Nanobody variants against an SDR family oxidoreductase

A tryptophan stands in a helix at this target site, with leucine and tyrosine for company and charged side chains nearby. The target is a short-chain dehydrogenase/reductase (SDR) family oxidoreductase from Gammaproteobacteria, and the binder is a nanobody. Every structure and binding effect described here is a computer prediction, not a measurement.

Target sequence: MDLNLGQSRAIVTGGSRGIGRAIVEGLTSEGCRVEYCARSLPATKPSGSASSTAVQGTAVDLEDSGSTLEWLERAINRLGGLDILVLNASAMAAGNTEEAWGTNYRLEIAALTRIVDAAGPHLLKTARERGDAAIVVIGSTSAASSRKRDAYGATKAALAHVAKGLSHELAAGGVRVNMVSPGPTYFPGGIWAQLEADDPEYVRTKAGEIPLGRMATPEEIANVVVFLCSRRARFVIGANITVDGGRSDRV

Starting nanobody: EVQLVESGGGLVQPGGSLRLSCAASRFLSSFDYTYWVRQAPGKGLEWVSEIESDTDTIKYPDSVKGRFTISRDNAKNTLYLQMNSLRPEDTAVYYCAAFNEDAGGDYDWNLAYRGQGTLVTVSS

Predicted complex (target, then binder):
Amino acid sequence: MDLNLGQSRAIVTGGSRGIGRAIVEGLTSEGCRVEYCARSLPATKPSGSASSTAVQGTAVDLEDSGSTLEWLERAINRLGGLDILVLNASAMAAGNTEEAWGTNYRLEIAALTRIVDAAGPHLLKTARERGDAAIVVIGSTSAASSRKRDAYGATKAALAHVAKGLSHELAAGGVRVNMVSPGPTYFPGGIWAQLEADDPEYVRTKAGEIPLGRMATPEEIANVVVFLCSRRARFVIGANITVDGGRSDRV
Amino acid sequence: EVQLVESGGGLVQPGGSLRLSCAASRFLSSFDYTYWVRQAPGKGLEWVSEIESDTDTIKYPDSVKGRFTISRDNAKNTLYLQMNSLRPEDTAVYYCAAFNEDAGGDYDWNLAYRGQGTLVTVSS
């Protein structure tokens, strides 16, 4: 299946490592030009293309509205427009303190809203001119679990609600909005790799609780994201696709 | 930042009992998992008990099942490990730990925490 992404222009938030890095690599391997942001830039470029201009990274503090919007406008200008927006940046403020709730809100909900409000007109313009534009929001399977008070899980549930509403709002303009919700995903420098370095038996036990018997790779998550970004998903809006190896019991 | 502080270690004879405590600076229930691991002299880390917060499911490896009991007091924000029928091979530094399994993107904070440990020595 040809995804026909060779002329597409994409922005990815949180693109330097893990799932976000794999998304940048997946998009560039399909021929996209990609602008990404991260808290700090990685030592090696996340690129699936040999072209030195296929990917540009910028260090951005997403809690800072001014610098976020300035970067976004410059990135869209460098791209010459916008076909794809992937919202992958996340905060993991643990606990249920007012500070934890505030941090999750600012990095997940407020930053997303700010970025979408600024990028939305560009995506709508592309949809008019090229026939498609896409937003993919990275959620979490934690959004569906509500057995305890949890700022992270509650914020991811709010994010799912926002993404669904946005999908209805932008549909008439031809911009598709979907969510991908990963389960446990193994990558260098991630939580499972850190735990494995100390206790490989514990990590092996946790992987065995997944019906497919292992954790996902970031590339496996990214493959679903890249498909949803493509014209091959033109009739897919308002979806939340779980990619967790069967771990969740939810229908 | 989350701080975890273990206490209650010491010298005990074989067959004896000890109760370890882990005080936390943030709600332990906000982590997906809270657990105890140990490191015997010259060996790697071995998990010895776990609570999964969403289900309150408790798990033990066969090496300690029936002898060790994990518990949590949410009002005191403290994790406990009751160790009974102690054996010389239970001698180790015991660490309290907590983590969340969703790592997120580049804006993630540290998701796994481990204390400084408390020494348990089981000998005659």

Residues are numbered sequentially along each chain, not by an antibody scheme. At the start, the nanobody's CDR3 loop lays Phe99 and Glu101 against that tryptophan, Trp192, then reaches across to the target's Arg17, Arg39 and Met92. CDR1, CDR2 and the framework also touch the target. Each round changes the parent, meaning the best nanobody so far.

Round 1. Up, down or flat: predicted binding after Ala103Gly and Tyr107Ser?

Result: Down. In the parent's CDR3, Ala103 only grazes the target, while Tyr107 rests against the target's Gly14, Ala38, Arg39, Leu62 and Ala89 and hydrogen-bonds to nearby backbone. Losing that ring is the likelier cause, but the changes come together and the variant cannot be placed reliably. The starting design remains the parent.

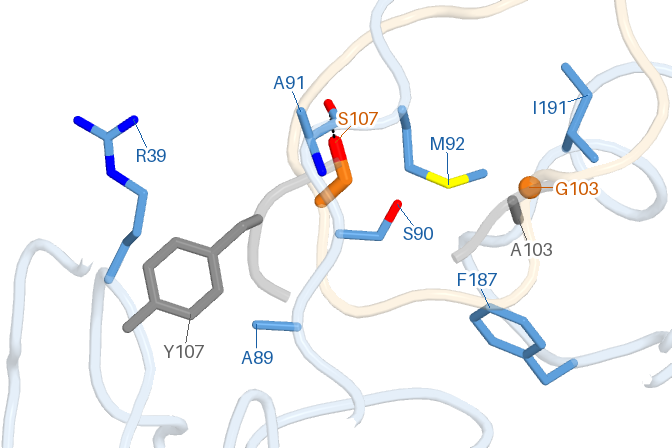
Tyr107Ser and Ala103Gly near the target's Arg39, Met92 and Phe187, with old side chains gray, new ones orange and target residues blue. Here and below, any dashes link polar atoms that lie close in one sampled model; the text follows the consensus of the predictions, so the two can differ.

Round 2. Does pairing Glu101Asp with Tyr107Ser help or hurt predicted binding?

Result: It hurts badly. Besides removing the tyrosine ring, this shortens Glu101, which lies against the target's Trp192 and forms a salt bridge with its Arg247. Aspartate keeps the charge but may lack the reach, although there is no dependable model to confirm it. Neither change is kept.

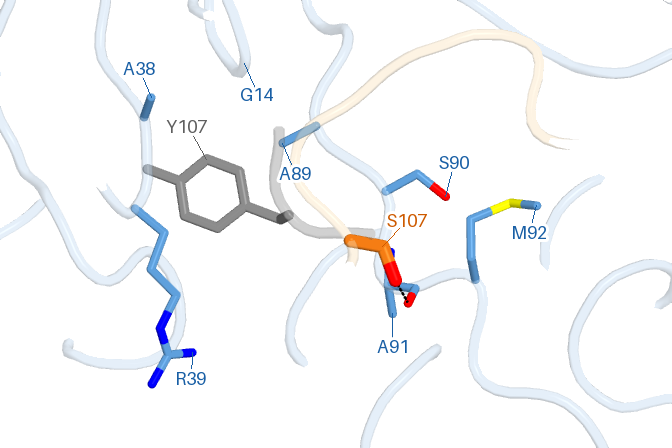
Tyr107Ser beside the target's Gly14, Ala38, Arg39 and Ala89.

Round 3. After Asp108Ser and Ala112Tyr, how well is the nanobody expected to bind?

Result: Probably better than before. In CDR3, Ser108 gives up the aspartate's salt bridge to the target's Arg17 and a backbone hydrogen bond to its Ser90. Tyr112 covers the target's Ile191, Gln194 and Leu195, where alanine hardly reached. Burying this largely hydrophobic helical patch plausibly outweighs the losses, though neither change is tested alone. Both carry forward.

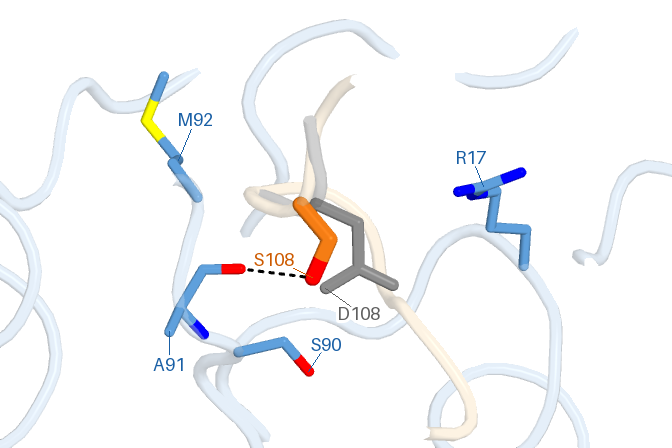
Asp108Ser near the target's Arg17, Ser90, Ala91 and Met92.

Round 4. Is modelled binding up, down or flat with Asp54Ile and Gly104Ala?

Result: Down. Asp54 in CDR2 hydrogen-bonds to the target's Ser145 and, through its backbone, to Arg147; isoleucine merely leans on Arg147. In CDR3, Ala104 brushes the target's Arg17 and Phe187 as glycine did. The cost could lie in the lost polar contacts or in a less flexible loop. The parent stands.

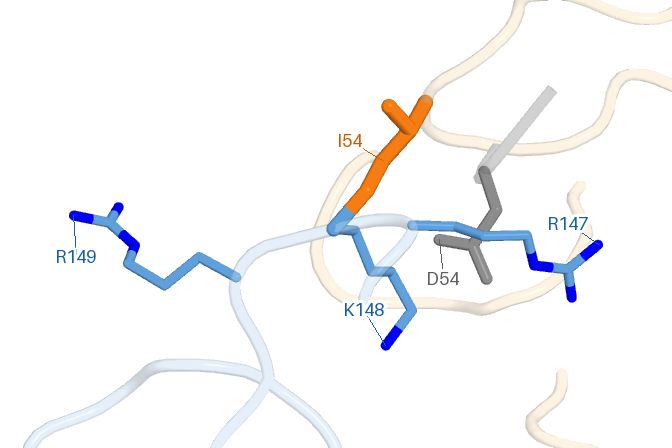
Asp54Ile by the target's Arg147, Lys148 and Arg149, with the old binder laid onto the new pose.

Round 5. Are Asp54Trp and Asp106Trp predicted to help or hurt binding?

Result: They help. Asp106 in CDR3 hydrogen-bonds to the target's Gly15, Ser16 and Arg17. Tryptophan instead fills a pocket lined by the target's Gly14, Cys37, Ala38, Arg39, Leu62, Ala89 and Leu107, much of which the binder's Tyr107 touched at the start. Such a mostly nonpolar lining should suit a large ring. Trp54 trades its predecessor's hydrogen bonds for packing against the target's Ser145 and Arg247. This round cannot divide the credit, and both changes enter the parent.

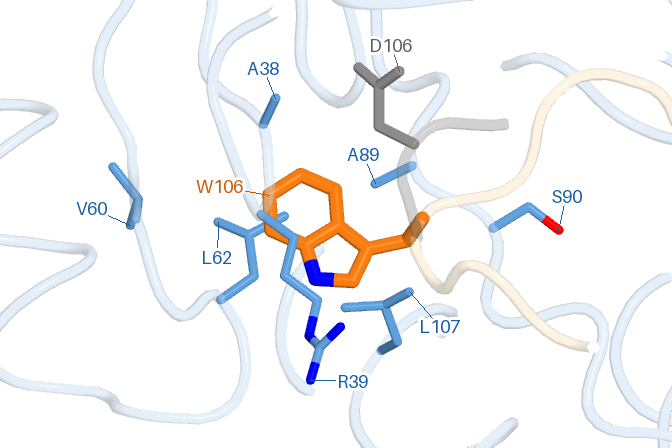
Asp106Trp among the target's Ala38, Arg39, Leu62, Ala89 and Leu107.

Round 6. With Asp102Met and Trp109Phe, how well is the nanobody predicted to bind?

Result: Probably less well than before. Met102 settles against the target's Met92 and Tyr152 but cannot replace the aspartate's salt bridge to Arg17. Further along CDR3, Trp109 hydrogen-bonds to the backbone of the target's Ala91 and Met92, whereas phenylalanine, with no ring NH, finds no lasting contact. Either loss could matter, and both changes are dropped.

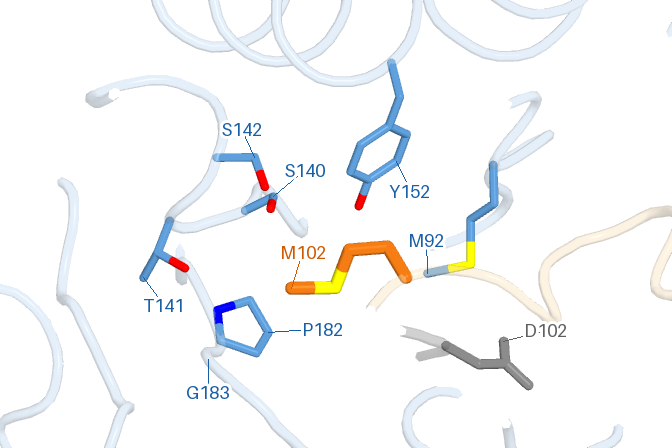
Asp102Met near the target's Met92, Ser140, Ser142 and Tyr152.

Round 7. Up, down or flat: computed binding after Gly104Trp?

Result: Far down. Glycine scarcely meets the target, while tryptophan presses against its Ile19, Met92 and Phe187. Meanwhile the binder's Asp102 loses its salt bridge to the target's Arg17, and Tyr33 in CDR1 leaves the target's Trp192. The added bulk seems to displace contacts worth more than those it brings. Gly104 stays.

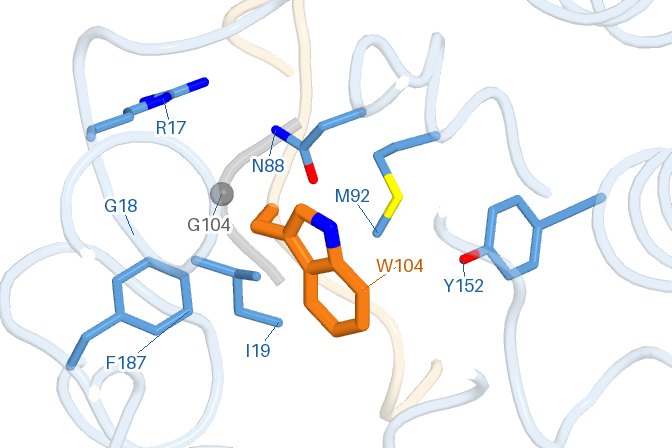
Gly104Trp with the target's Arg17, Ile19, Met92 and Phe187.

Round 8. Does Trp106Asp help or hurt modelled binding?

Result: It hurts greatly. Aspartate recovers its hydrogen bonds to the target's Gly15, Ser16 and Arg17 but abandons Cys37, Arg39, Leu62, Ala89 and Leu107. This lone change shows how much Trp106 contributes, and suggests that filling the pocket is worth more than polar bonds at its edge. The parent keeps tryptophan.

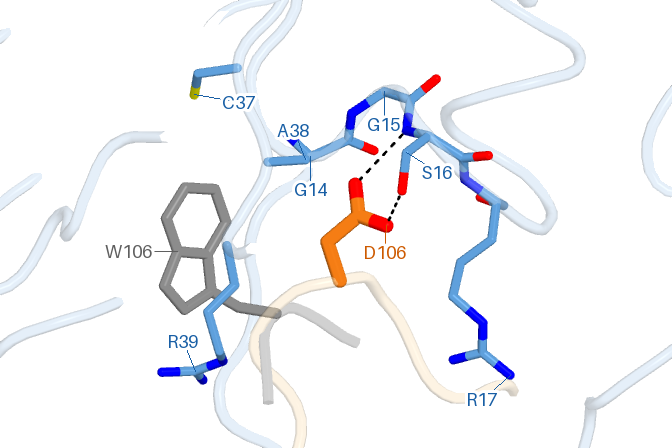
Trp106Asp beside the target's Gly15, Ser16, Arg17 and Ala38.

Round 9. After Trp54Asp and Tyr107Ser, what binding is expected?

Result: Probably much weaker than before. With Trp106 in the pocket, the parent's Tyr107 lies against the target's Arg39, Ala91 and Thr103 and hydrogen-bonds to its Glu63. Serine appears too short for either job. Asp54 exchanges the tryptophan's packing for a backbone hydrogen bond to the target's Arg147. The pair alone cannot show which change is responsible, and neither is kept.

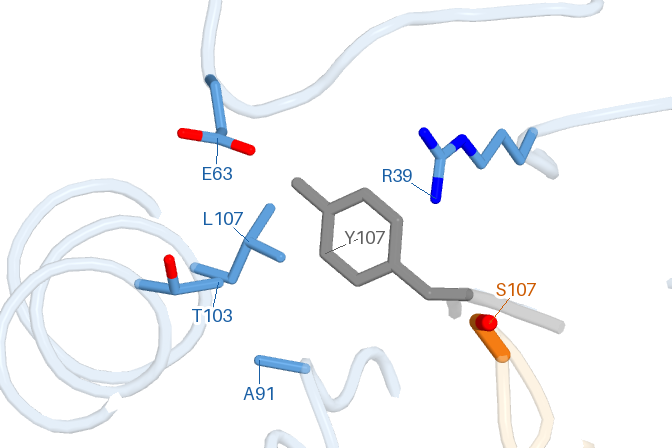
Tyr107Ser near the target's Arg39, Glu63, Ala91 and Thr103.

Round 10. Is predicted binding up, down or flat with Trp54Ser?

Result: Flat. Tryptophan rests on the target's Ser145 and Arg247, while serine only skims Ser145 and Arg147. Removing so large a ring at no clear cost suggests that bulk adds little at this CDR2 position. The parent is unchanged.

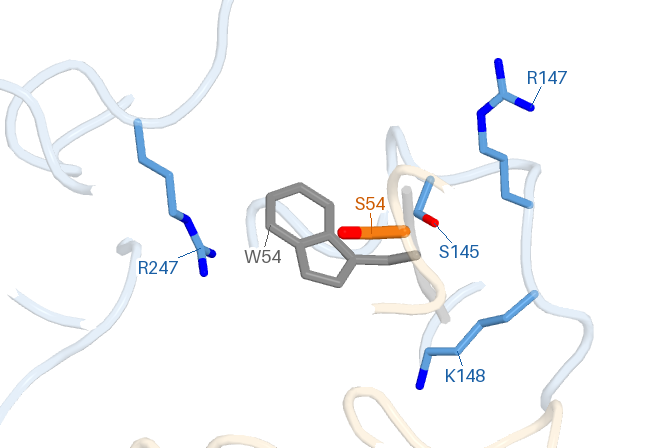
Trp54Ser by the target's Ser145, Arg147, Lys148 and Arg247.

Round 11. Is Trp54Asp alone expected to help or hurt binding?

Result: It helps. Aspartate gives up the ring's contact with the target's Arg247 but hydrogen-bonds to its Ser145 through both side chain and backbone. A negative charge may also suit the nearby target residues Arg147 and Lys148, which would explain why serine brings no similar gain. Asp54 carries forward, and Tyr107Ser now looks responsible for the fall in round 9.

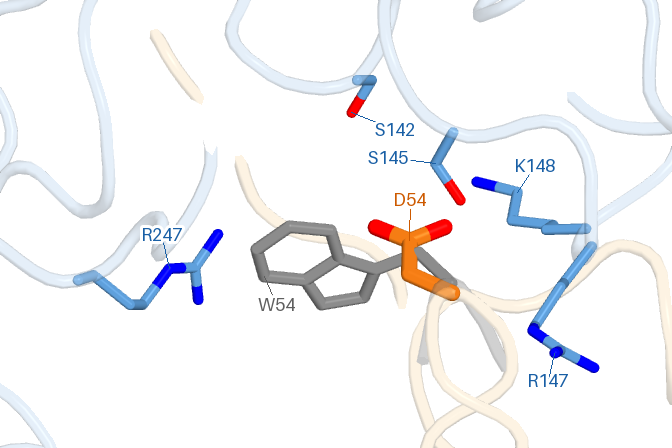
Trp54Asp among the target's Ser142, Ser145, Arg147 and Lys148.

Round 12. How well is the nanobody predicted to bind after Thr55Arg and Asp102Leu?

Result: Probably far less well than before. Thr55 in CDR2 has only a glancing contact with the target's Arg147, and arginine puts a positive charge close to the target's Arg247. Leu102 meets the target's Met92 and Tyr152 but forfeits the salt bridge to Arg17. New repulsion and lost attraction may both contribute. Neither change survives.

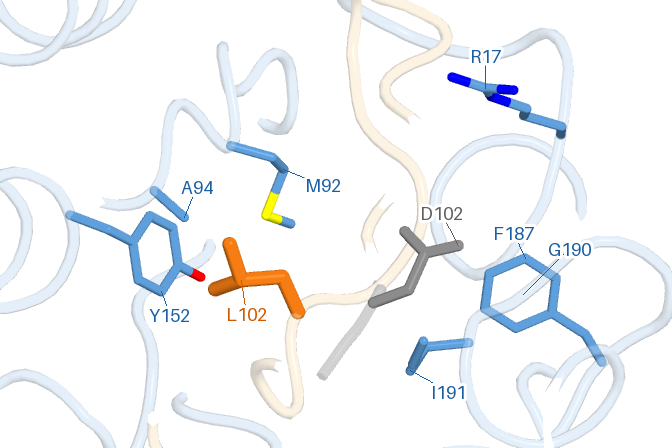
Asp102Leu near the target's Arg17, Met92, Tyr152 and Ile191.

Round 13. Up, down or flat: modelled binding after Trp109Pro?

Result: Sharply down. Tryptophan lies along the target's Met92 and Ala93 and hydrogen-bonds to that loop's backbone. Proline keeps only a faint contact with Met92, cannot donate a hydrogen bond and may distort CDR3. More distant contacts go too, including the salt bridge from the binder's Glu52 to the target's Lys206. Trp109 stays.

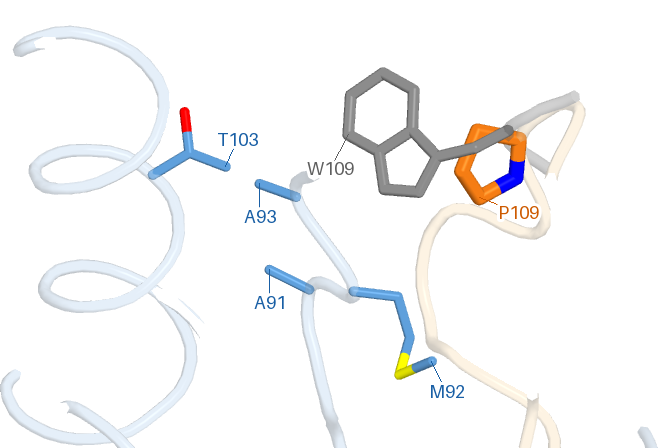
Trp109Pro beside the target's Ala91, Met92, Ala93 and Thr103.

Round 14. Do Ser108Gly and Tyr112Leu help or hurt computed binding?

Result: They hurt a great deal. The parent's Ser108 has little contact with the target, while Tyr112 sits on the target's Ile191 and Leu195. Leucine may cover that patch less well and glycine may loosen the loop, but the variant's position is too uncertain to check either idea. Both changes are set aside.

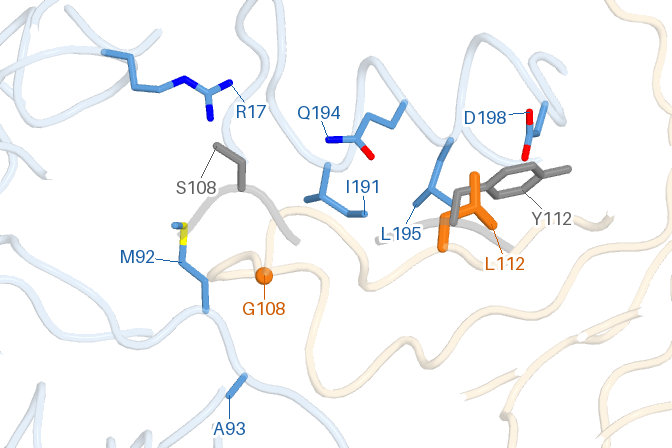
Tyr112Leu and Ser108Gly with the target's Arg17, Met92, Ile191 and Leu195.

Round 15. With Ser30Trp and Trp106Tyr, how well is the nanobody expected to bind?

Result: Probably less well than before. Tyr106 touches the same pocket residues as tryptophan and hydrogen-bonds to the backbone of the target's Ala38, Arg39 and Val60. Trp30 in CDR1 gains packing on the target's Gly95, Asn96 and Thr97, where serine did little. These local contacts do not explain the decline, though losses in CDR2, including the Glu52 salt bridge, might. The parent stands.

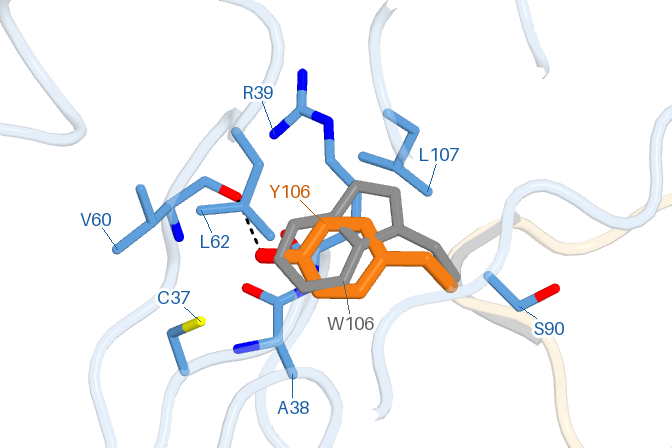
Trp106Tyr among the target's Ala38, Arg39, Val60, Leu62 and Leu107.

Round 16. Is predicted binding up, down or flat after Asp32Phe and Tyr33Met?

Result: Far down. In the parent's CDR1, Asp32 forms a salt bridge with the target's Lys148, and Tyr33 touches the target's Trp192 and Lys206 while hydrogen-bonding to its Arg247. The replacements lack the charge and the hydroxyl, a plausible cause, although no trustworthy arrangement of the complex emerges. Neither is kept.

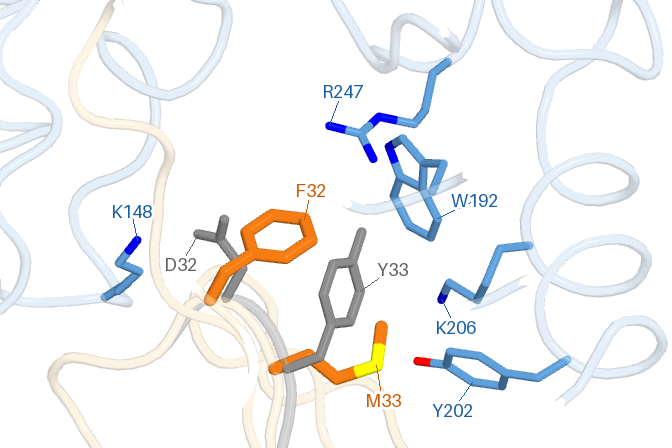
Tyr33Met and Asp32Phe near the target's Lys148, Trp192, Lys206 and Arg247, with the variant laid onto the earlier design's pose.

Round 17. Are Asn100Asp and Asp102Glu predicted to help or hurt binding?

Result: They hurt severely. Asn100 in CDR3 lightly touches the target's Ala94, Lys148 and Ile191, while Asp102 pairs with its Arg17. An extra charge at 100 or a longer side chain at 102 may fit poorly, but without a reliable placement the cause stays open. The parent is retained.

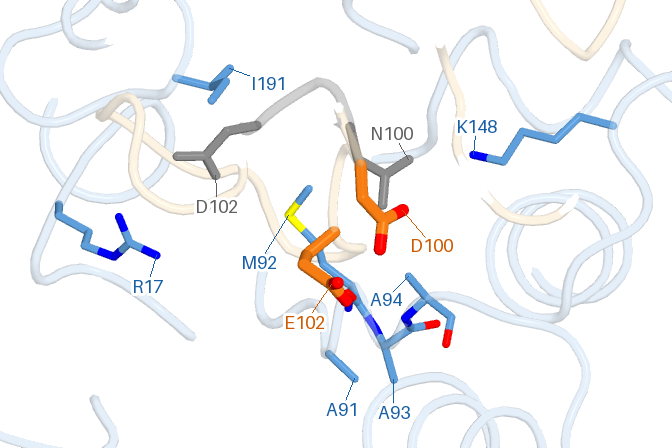
Asp102Glu and Asn100Asp near the target's Arg17, Met92, Lys148 and Ile191, with the variant laid onto the earlier design's pose.

The best design overall is the one from round 11, which differs from the start by Asp106Trp, Asp108Ser and Ala112Tyr. It is predicted to bind far better than the start, with moderate confidence in the modelled interface.

Final nanobody: EVQLVESGGGLVQPGGSLRLSCAASRFLSSFDYTYWVRQAPGKGLEWVSEIESDTDTIKYPDSVKGRFTISRDNAKNTLYLQMNSLRPEDTAVYYCAAFNEDAGGWYSWNLYYRGQGTLVTVSS

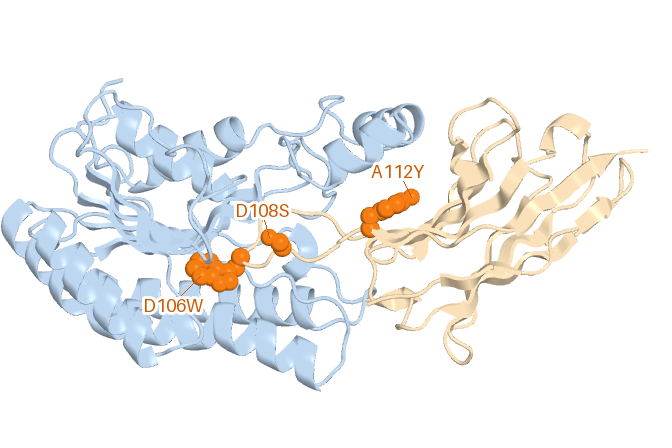
The whole final complex, with the target pale blue, the binder pale orange and side chains that differ from the start as orange spheres.

What, then, does this target want from a binder? The predictions favor large aromatic side chains at particular CDR3 positions. Tryptophan at 106 fills the pocket around the target's Ala38, Leu62 and Ala89, and tryptophan at 109 holds the target's loop from Ala91 to Ala93; single changes support both. Tyrosine at 107 reaches the target's Arg39 and Glu63, and tyrosine at 112, accompanied by serine at 108, covers the target's Ile191 and Leu195, though this evidence comes from paired changes.

Around those rings, the predictions favor matched polar groups: aspartate at 54 for the target's Ser145 and, less directly tested, Asp32, Glu101 and Asp102 facing the target's Lys148, Arg247 and Arg17 respectively, with the binder's Tyr33 against the target's Trp192. The binder's Trp47, Glu50 and Phe99 also meet the target's Tyr202, but are never varied.

The models disfavor tryptophan in place of Gly104 and small residues in place of the CDR3 rings. Variants that replace Asp102 or bring a positive charge near the target's Arg247 also fare poorly, always alongside another change. Added bulk looks useful only where the target has room for it and the surrounding salt bridges and hydrogen bonds are not too costly to rearrange.